# Interface mutations in a nanobody designed against a PAS domain-containing protein

The target is a PAS domain-containing protein from Alphaproteobacteria.

Target sequence: MSLKRSFRAELELSQSVIDSLPEAVAVFSPAGRLVVSNNAYAALWGSDPSTMLGEMFLSEASRDWQDQCTPSPVWDDLRDFATRRHDRAEWTVDLTLLDGRGLRCRVTPLAGGATLCAFSVQGAALPADDAAQAVRAH

Starting nanobody, numbered sequentially: QVQLVEYGGGSVQAGGYLRLSCVASGSTSSIGTMGWYRQAPGKERELVASISYSGRTFYADSVKGRFTISRDNAKNTVYLQMNSLKPEDTAVYYCAARPIGSSEYGYWGQGTQVTVSS

Here is the predicted structure of the unmutated complex.
């Protein structure tokens, strides 16, 4: 097995792992270019960067996300954060999609100045009956 | 988890100048926009100026051309240079910071008095 084939197999396995995750994932380079996304990302936002022509940048992607959410200051904060070179720490925010679903966005600084954006669709809060059952069912 | 401390308040004659500073400490990586509010006796607290992490500024109309906000991200410090001061600028000035992603200013200093005599 050549080194080139082994390296390719490892890259394919890594992509398979992130494609198996339920969290929608997008990773941006320090220059803001989308370098990683997964199947959950495409399912959430309705577009698959791997099938599109050209490159996608955080400035464009975040506007697309913003257009699908109720108004929030997060988008300016995210674009500022992506250009921040020092003292970056992980943060989260709860957003609301235009269809009414809750969305948790987690923004994580990665090595080399890259930025991870991860999205989890939040179900409705546990119904009062379900919450009460969980407590009493103990 | 974030503390804001104001410096530089005091008394000056009309036409004078002051420079305020505000030093943030604690979980400062959670801070987005920082700004200055003021409250004169018997009035509502009002936004004077704000500055985003990347340096985008906003000024109230009453201070445009006279006040300049700036920030030093390495020192977690925001500044307000106040020139051509007027008696109506007399107020307690509060430093404020908005957490990243929040629509609300969640961190506040205790305030510093600025008094401008005619």
């Amino acid at each position: 097995m050549s080194l080139k084939r082994s390296f390719r197999a490892e890259l394919e396995l890594s992509q398979s792992v992130i494609d198996s995750l339920p969290e929608a994932v997008a990773v941006f380079s320090p220059a803001g270019r989308l370098v990683v996304s997964n199947n959950a990302y495409a399912a959430l936002w309705g577009s698959d960067p791997s099938t599109m022509l050209g490159e996608m940048f955080l400035s464009e992607a975040s506007r697309d996300w913003q257009d699908q959410c109720t108004p929030s200051p997060v988008w300016d904060d995210l674009r500022d954060f992506a250009t921040r070179r020092h003292d970056r720490a992980e943060w989260t925010v709860d957003l609301t999609l235009l269809d009414g679903r809750g969305l948790r966005c987690r923004v994580t600084p990665l090595a080399g100045g890259a930025t991870l954006c991860a999205f989890s669709v939040q179900g409705a809060a546990l119904p009062a009956d379900d919450a009460a059952q969980a407590v009493r069912a103990h | 988890q974030v503390q804001l401390v104001e410096y530089g308040g005091g008394s000056v004659q009309a036409g004078g100048y002051l420079r305020l500073s505000c030093v943030a400490s604690g979980s400062t990586s959670s801070i987005g926009t920082m700004g200055w509010y003021r409250q004169a006796p018997g009035k509502e607290r009002e936004l004077v100026a704000s500055i985003s992490y990347s340096g985008r500024t906003f000024y109230a109309d009453s201070v445009k051309g006279r006040f300049t906000i700036s920030r030093d991200n390495a020192k977690n410090t925001v500044y307000l240079q106040m020139n051509s001061l007027k008696p109506e600028d007399t107020a307690v000035y509060y430093c404020a910071a908005r957490p990243i992603g929040s629509s609300e200013y969640g961190y506040w200093g205790q305030g510093t008095q600025v008094t401008v005599s005619s």

All structures and outcomes described here are computational predictions, and no binding has been measured.

## 1. Y53D, S54R, R56K

This CDR2 mutant is predicted to bind far more weakly than the starting design, which remains the baseline. In the baseline, binder Tyr53 rests against target Arg84, while binder Ser54 and Arg56 engage target Asp80 through a hydrogen bond and a salt bridge, respectively. The mutant has no reliable pose, so its contacts are unknown. Changing both partners of Asp80 along with the aromatic ring may disrupt the whole patch.

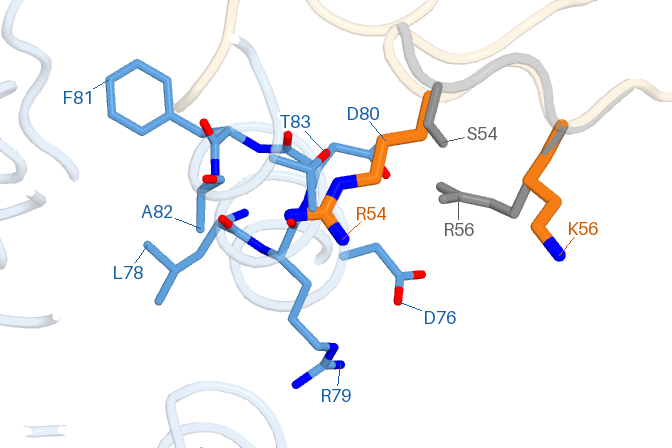
S54R and R56K are overlaid on the baseline pose near target Arg79, Asp80 and Thr83, with old side chains in gray, new ones in orange and target residues in blue. These views use one predicted model apiece and draw its polar contacts as dashes; a bond that most other predictions lack is treated as absent in the text.

## 2. S29G, S102F

The pair underperforms in silico and is dropped. Binder Ser29 in CDR1 originally lies against target Asp87, and Ser102 in CDR3 grazes target Pro73 and Asp77. Glycine could loosen CDR1 and phenylalanine could crowd the interface edge, but the mutant's placement is too uncertain to tell.

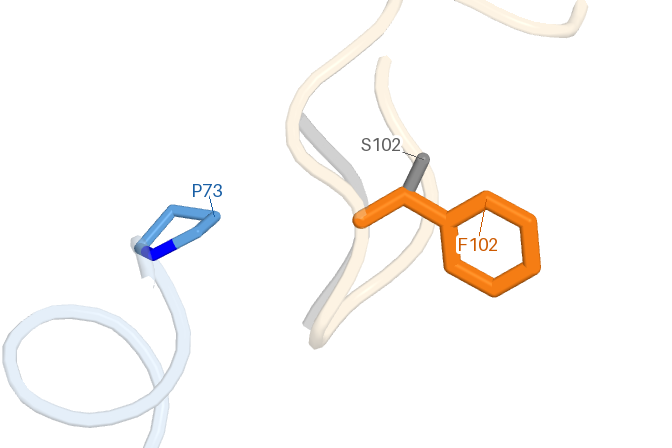
S102F is superimposed on the baseline pose beside target Pro73.

## 3. T28S, S29M, R98L

Predicted binding is much weaker, and the baseline stands. Before mutation, binder Thr28 brushes target Arg84, Ser29 meets target Asp87, and Arg98 in CDR3 forms a salt bridge with target Asp77. Leucine cannot pair with a carboxylate, a plausible cost that is inseparable here from the CDR1 changes. No dependable new contacts emerge.

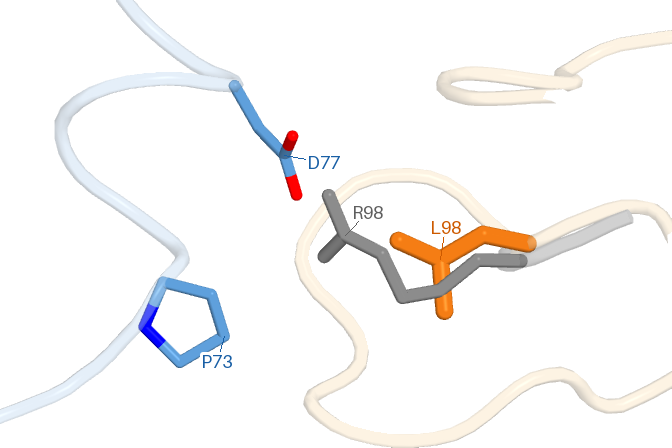
R98L is shown on the baseline pose with target Pro73 and Asp77.

## 4. Y53R, S103P, Y105F

This mutant underperforms the baseline in silico and is not kept. Binder Tyr53 and Ser103 originally contact target Arg84 and Pro73, respectively, whereas Tyr105 in CDR3 has no consistent partner. The new pose is unresolved. Arginine at 53 might repel target Arg84, and proline might restrict the CDR3 backbone unfavorably.

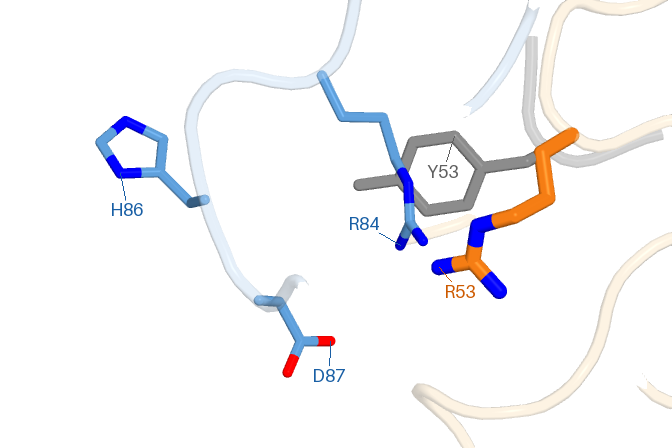
Y53R appears with target Arg84, His86 and Asp87.

## 5. S29D, R56H, G101N

Together these mutations are predicted to weaken binding greatly, and they are discarded. They put a negative charge where binder Ser29 meets target Asp87, remove the arginine paired with target Asp80, and add a side chain to Gly101, whose backbone hydrogen-bonds to target Asp77. Any of these could explain why no convincing complex is obtained.

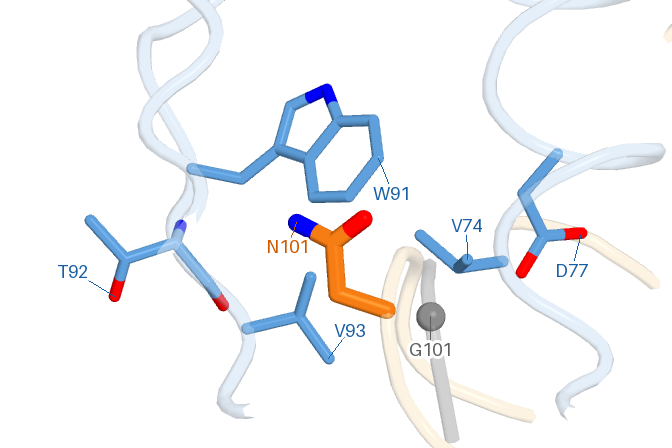
G101N is overlaid on the baseline pose among target Val74, Asp77, Trp91 and Val93.

## 6. R56Y, S102W

The double mutant underperforms by a wide margin in silico and is set aside. Tyrosine cannot reproduce the salt bridge from binder Arg56 to target Asp80, and tryptophan replaces a serine that only skims the target. Lost charge or added bulk may be responsible, though no trustworthy pose distinguishes them.

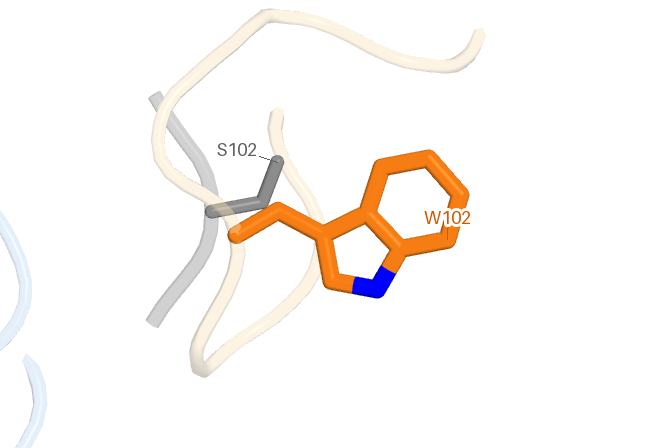
S102W is shown with no target residue near enough to be drawn.

## 7. Y53A, I100L

Weaker binding is predicted for this pair, leaving the baseline unchanged. Binder Tyr53 originally covers target Arg84, and Ile100 in CDR3 sits against target Asp77 and Trp91. Alanine removes the ring while leucine preserves size and hydrophobicity, so Y53A seems the likelier cause. The mutant's own contacts cannot be assigned.

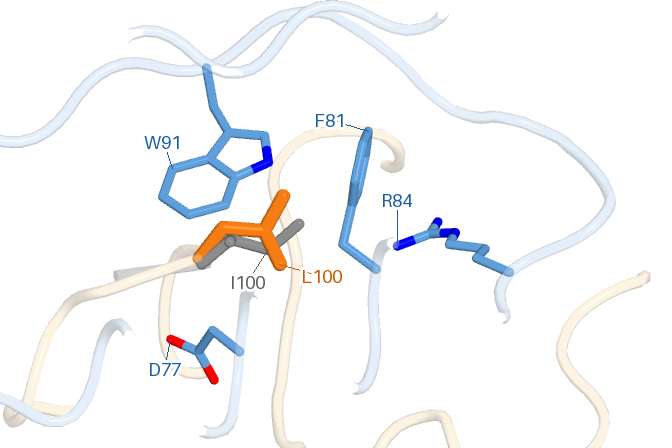
I100L is placed on the baseline pose with target Asp77, Phe81, Arg84 and Trp91.

## 8. I100L, G101Y

This CDR3 mutant strongly underperforms in silico and is not retained. Both original residues contact target Asp77, with Gly101 doing so through its backbone. Glycine permits turns and close approaches that tyrosine may not, which could account for the lack of a well-defined pose.

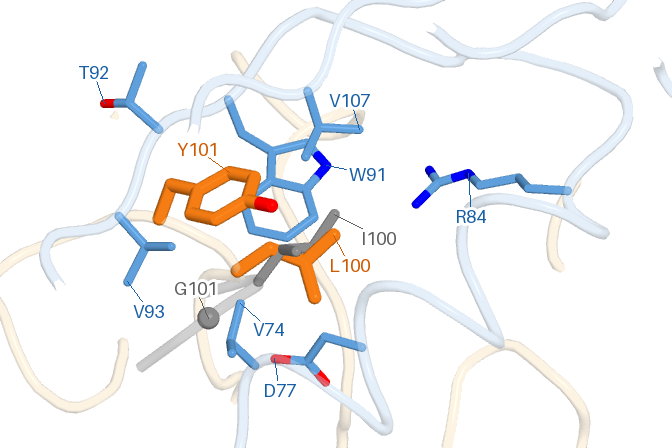
G101Y and I100L are superimposed on the baseline pose near target Val74, Asp77, Trp91 and Val93.

## 9. Y53R, S54G

The mutant is expected to bind much more weakly, so neither mutation is adopted. It exchanges the ring beside target Arg84 for a positive charge and deletes the hydroxyl that bonds to target Asp80. Charge repulsion and a missing hydrogen bond are reasonable inferences, although the new arrangement is undetermined.

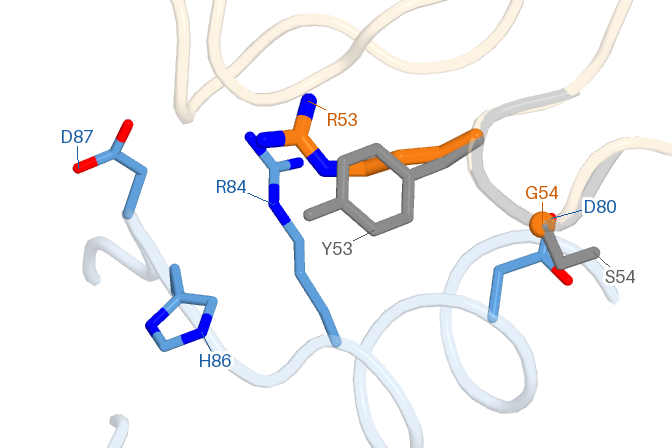
Y53R and S54G are shown on the baseline pose with target Asp80, Arg84, His86 and Asp87.

## 10. I31Y, S54H, R98W

In silico, this combination underperforms severely and is rejected. In the baseline, the backbone of binder Ile31 in CDR1 hydrogen-bonds to target Arg84, while binder Ser54 and Arg98 hold target Asp80 and Asp77. Rings in all three loops may obstruct these polar contacts, and tryptophan lacks arginine's charge. The mutant cannot be positioned reliably.

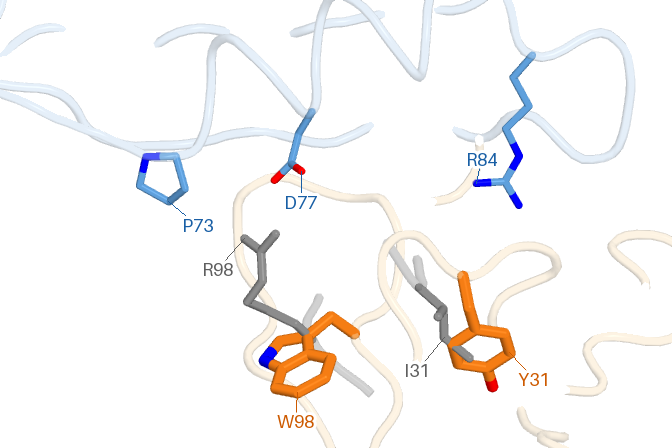
R98W and I31Y are overlaid on the baseline pose near target Pro73, Asp77 and Arg84.

## 11. R56L, S102R

Modelled binding is far weaker, and the starting design stays as the baseline. Leucine at binder position 56 gives up the salt bridge to target Asp80. An arginine at 102, where serine lightly touches target Asp77, apparently does not compensate, although net charge is preserved. No credible pose shows where it would reach.

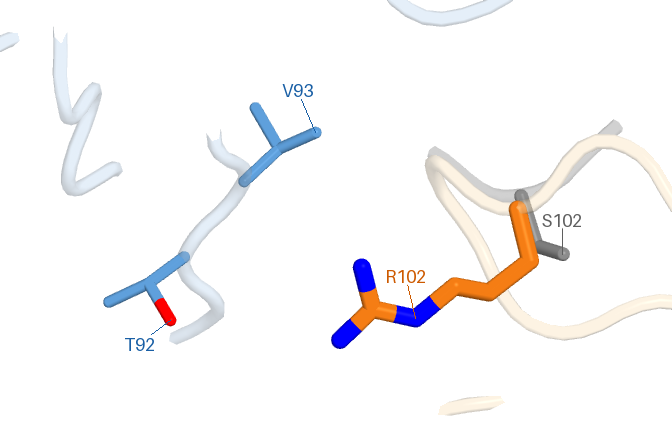
S102R is placed on the baseline pose beside target Thr92 and Val93.

## 12. Y53S, G101E

These mutations underperform markedly in silico and are not carried forward. Serine offers target Arg84 much less surface than binder Tyr53 does, and glutamate introduces an acid where the binder backbone meets target Asp77. Both are plausible penalties, but the mutant's geometry is too uncertain to confirm either.

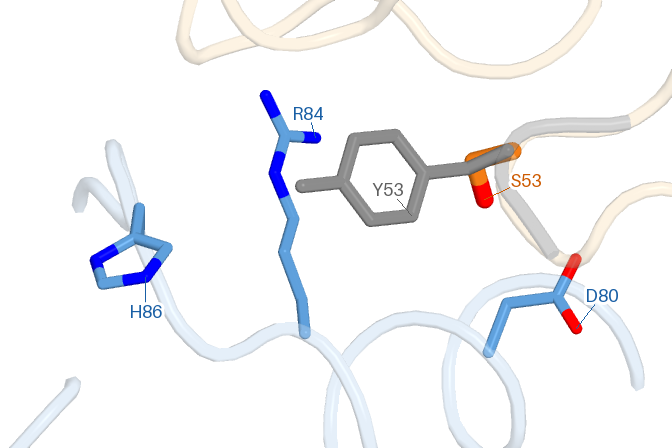
Y53S is superimposed on the baseline pose with target Asp80, Arg84 and His86.

## 13. I100L, Y105F, G106D

This CDR3 mutant is predicted to bind more tightly and becomes the baseline. Binder Leu100 keeps isoleucine's contacts with target Asp77 and Trp91 and also reaches Phe81, suggesting that its branching better fits this aromatic patch. Binder positions 105 and 106 have no persistent target contact before or after. In CDR2, new hydrogen bonds join binder Ser52 to target Asp80 and binder Tyr53 to target Asp87.

The gain cannot be assigned to leucine alone, since the other mutations might act through loop shape. I100L also occurs in mutants 7 and 8, where the accompanying changes may outweigh any benefit.

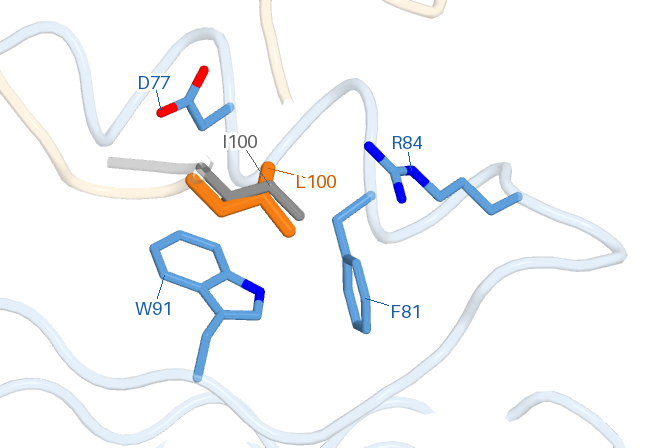
I100L appears with target Asp77, Phe81, Arg84 and Trp91.

## 14. S52Y, Y53K, S54Y

Against the new baseline, this mutant underperforms heavily in silico and is dropped. Both binder serines hydrogen-bond to target Asp80, and tyrosines are probably too long to put their hydroxyls in the same places. Lysine removes the Tyr53 side chain that spans target Arg84 and Asp87, and may repel the arginine. No replacement contacts can be established.

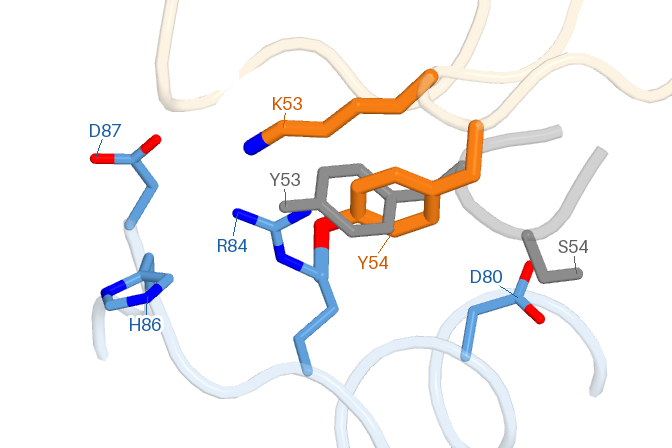
Y53K and S54Y are shown with target Asp80, Arg84, His86 and Asp87.

## 15. G32A, S52V

The pair outperforms the baseline in silico, and both mutations are kept. Binder Gly32 in CDR1 only grazes target Arg84, and alanine adds a similarly faint contact with target Asp77. Valine gives up the hydrogen bond from binder Ser52 to target Asp80 without finding a steady partner, and the salt bridge from binder Arg56 to Asp80 also disappears. These contacts do not explain the improvement. Better-ordered loops are one untested possibility.

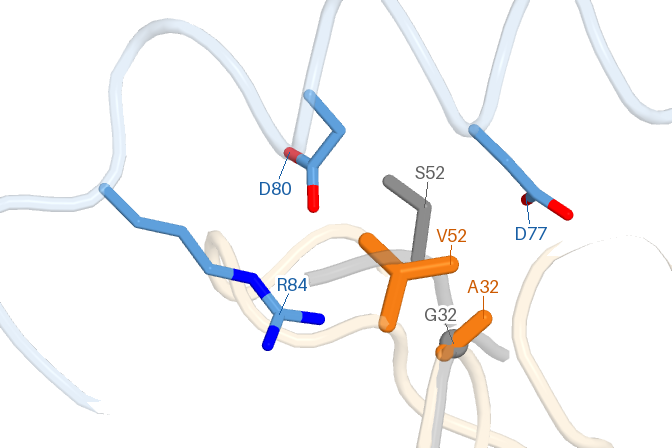
G32A and S52V appear with target Asp77, Asp80 and Arg84.

## Final design and target preferences

Mutant 15 is the best design overall, carrying G32A, S52V, I100L, Y105F and G106D. It far outperforms the starting design in silico, and its interface is predicted with moderate confidence.

Final sequence: QVQLVEYGGGSVQAGGYLRLSCVASGSTSSIATMGWYRQAPGKERELVASIVYSGRTFYADSVKGRFTISRDNAKNTVYLQMNSLKPEDTAVYYCAARPLGSSEFDYWGQGTQVTVSS

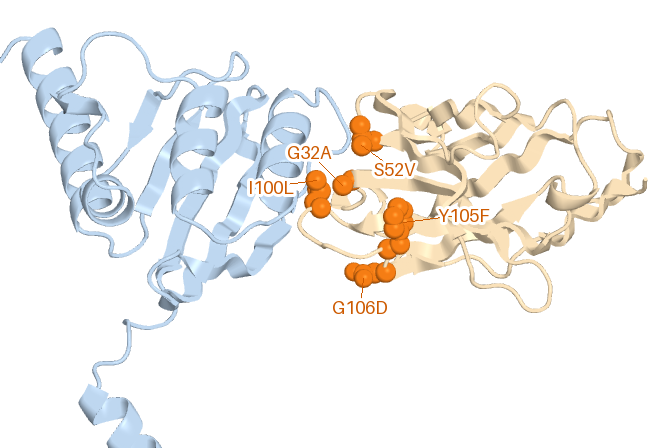
The final complex is shown with the target in pale blue, the binder in pale orange and side chains that differ from the start as orange spheres.

The predictions favor a binder that engages target Asp77, Asp80, Arg84 and Asp87 while covering Phe81 and Trp91. Because every mutant combines several changes, preferences at single positions are inferences.

In CDR3, the favored arrangement has positively charged Arg98 paired with target Asp77, hydrophobic Leu100 against the aromatic patch, and Gly101 offering its backbone to Asp77. In CDR2, Tyr53 supplies a ring against target Arg84 and hydrogen bonds to Asp87 and the His86 backbone, while small, polar Ser54 bonds to target Asp80. The bonds from binder positions 52 and 56 to Asp80 appear dispensable, although every mutant replacing Arg56 underperforms in silico. In CDR1, the backbones of Ser29 and Ile31 hold target Arg84.

The predictions disfavor combinations that replace binder Tyr53, Ser54, Arg98 or Gly101, put large side chains at 102, or place like charges beside the target's aspartates or Arg84. They favor modest changes in size and shape around this preserved core.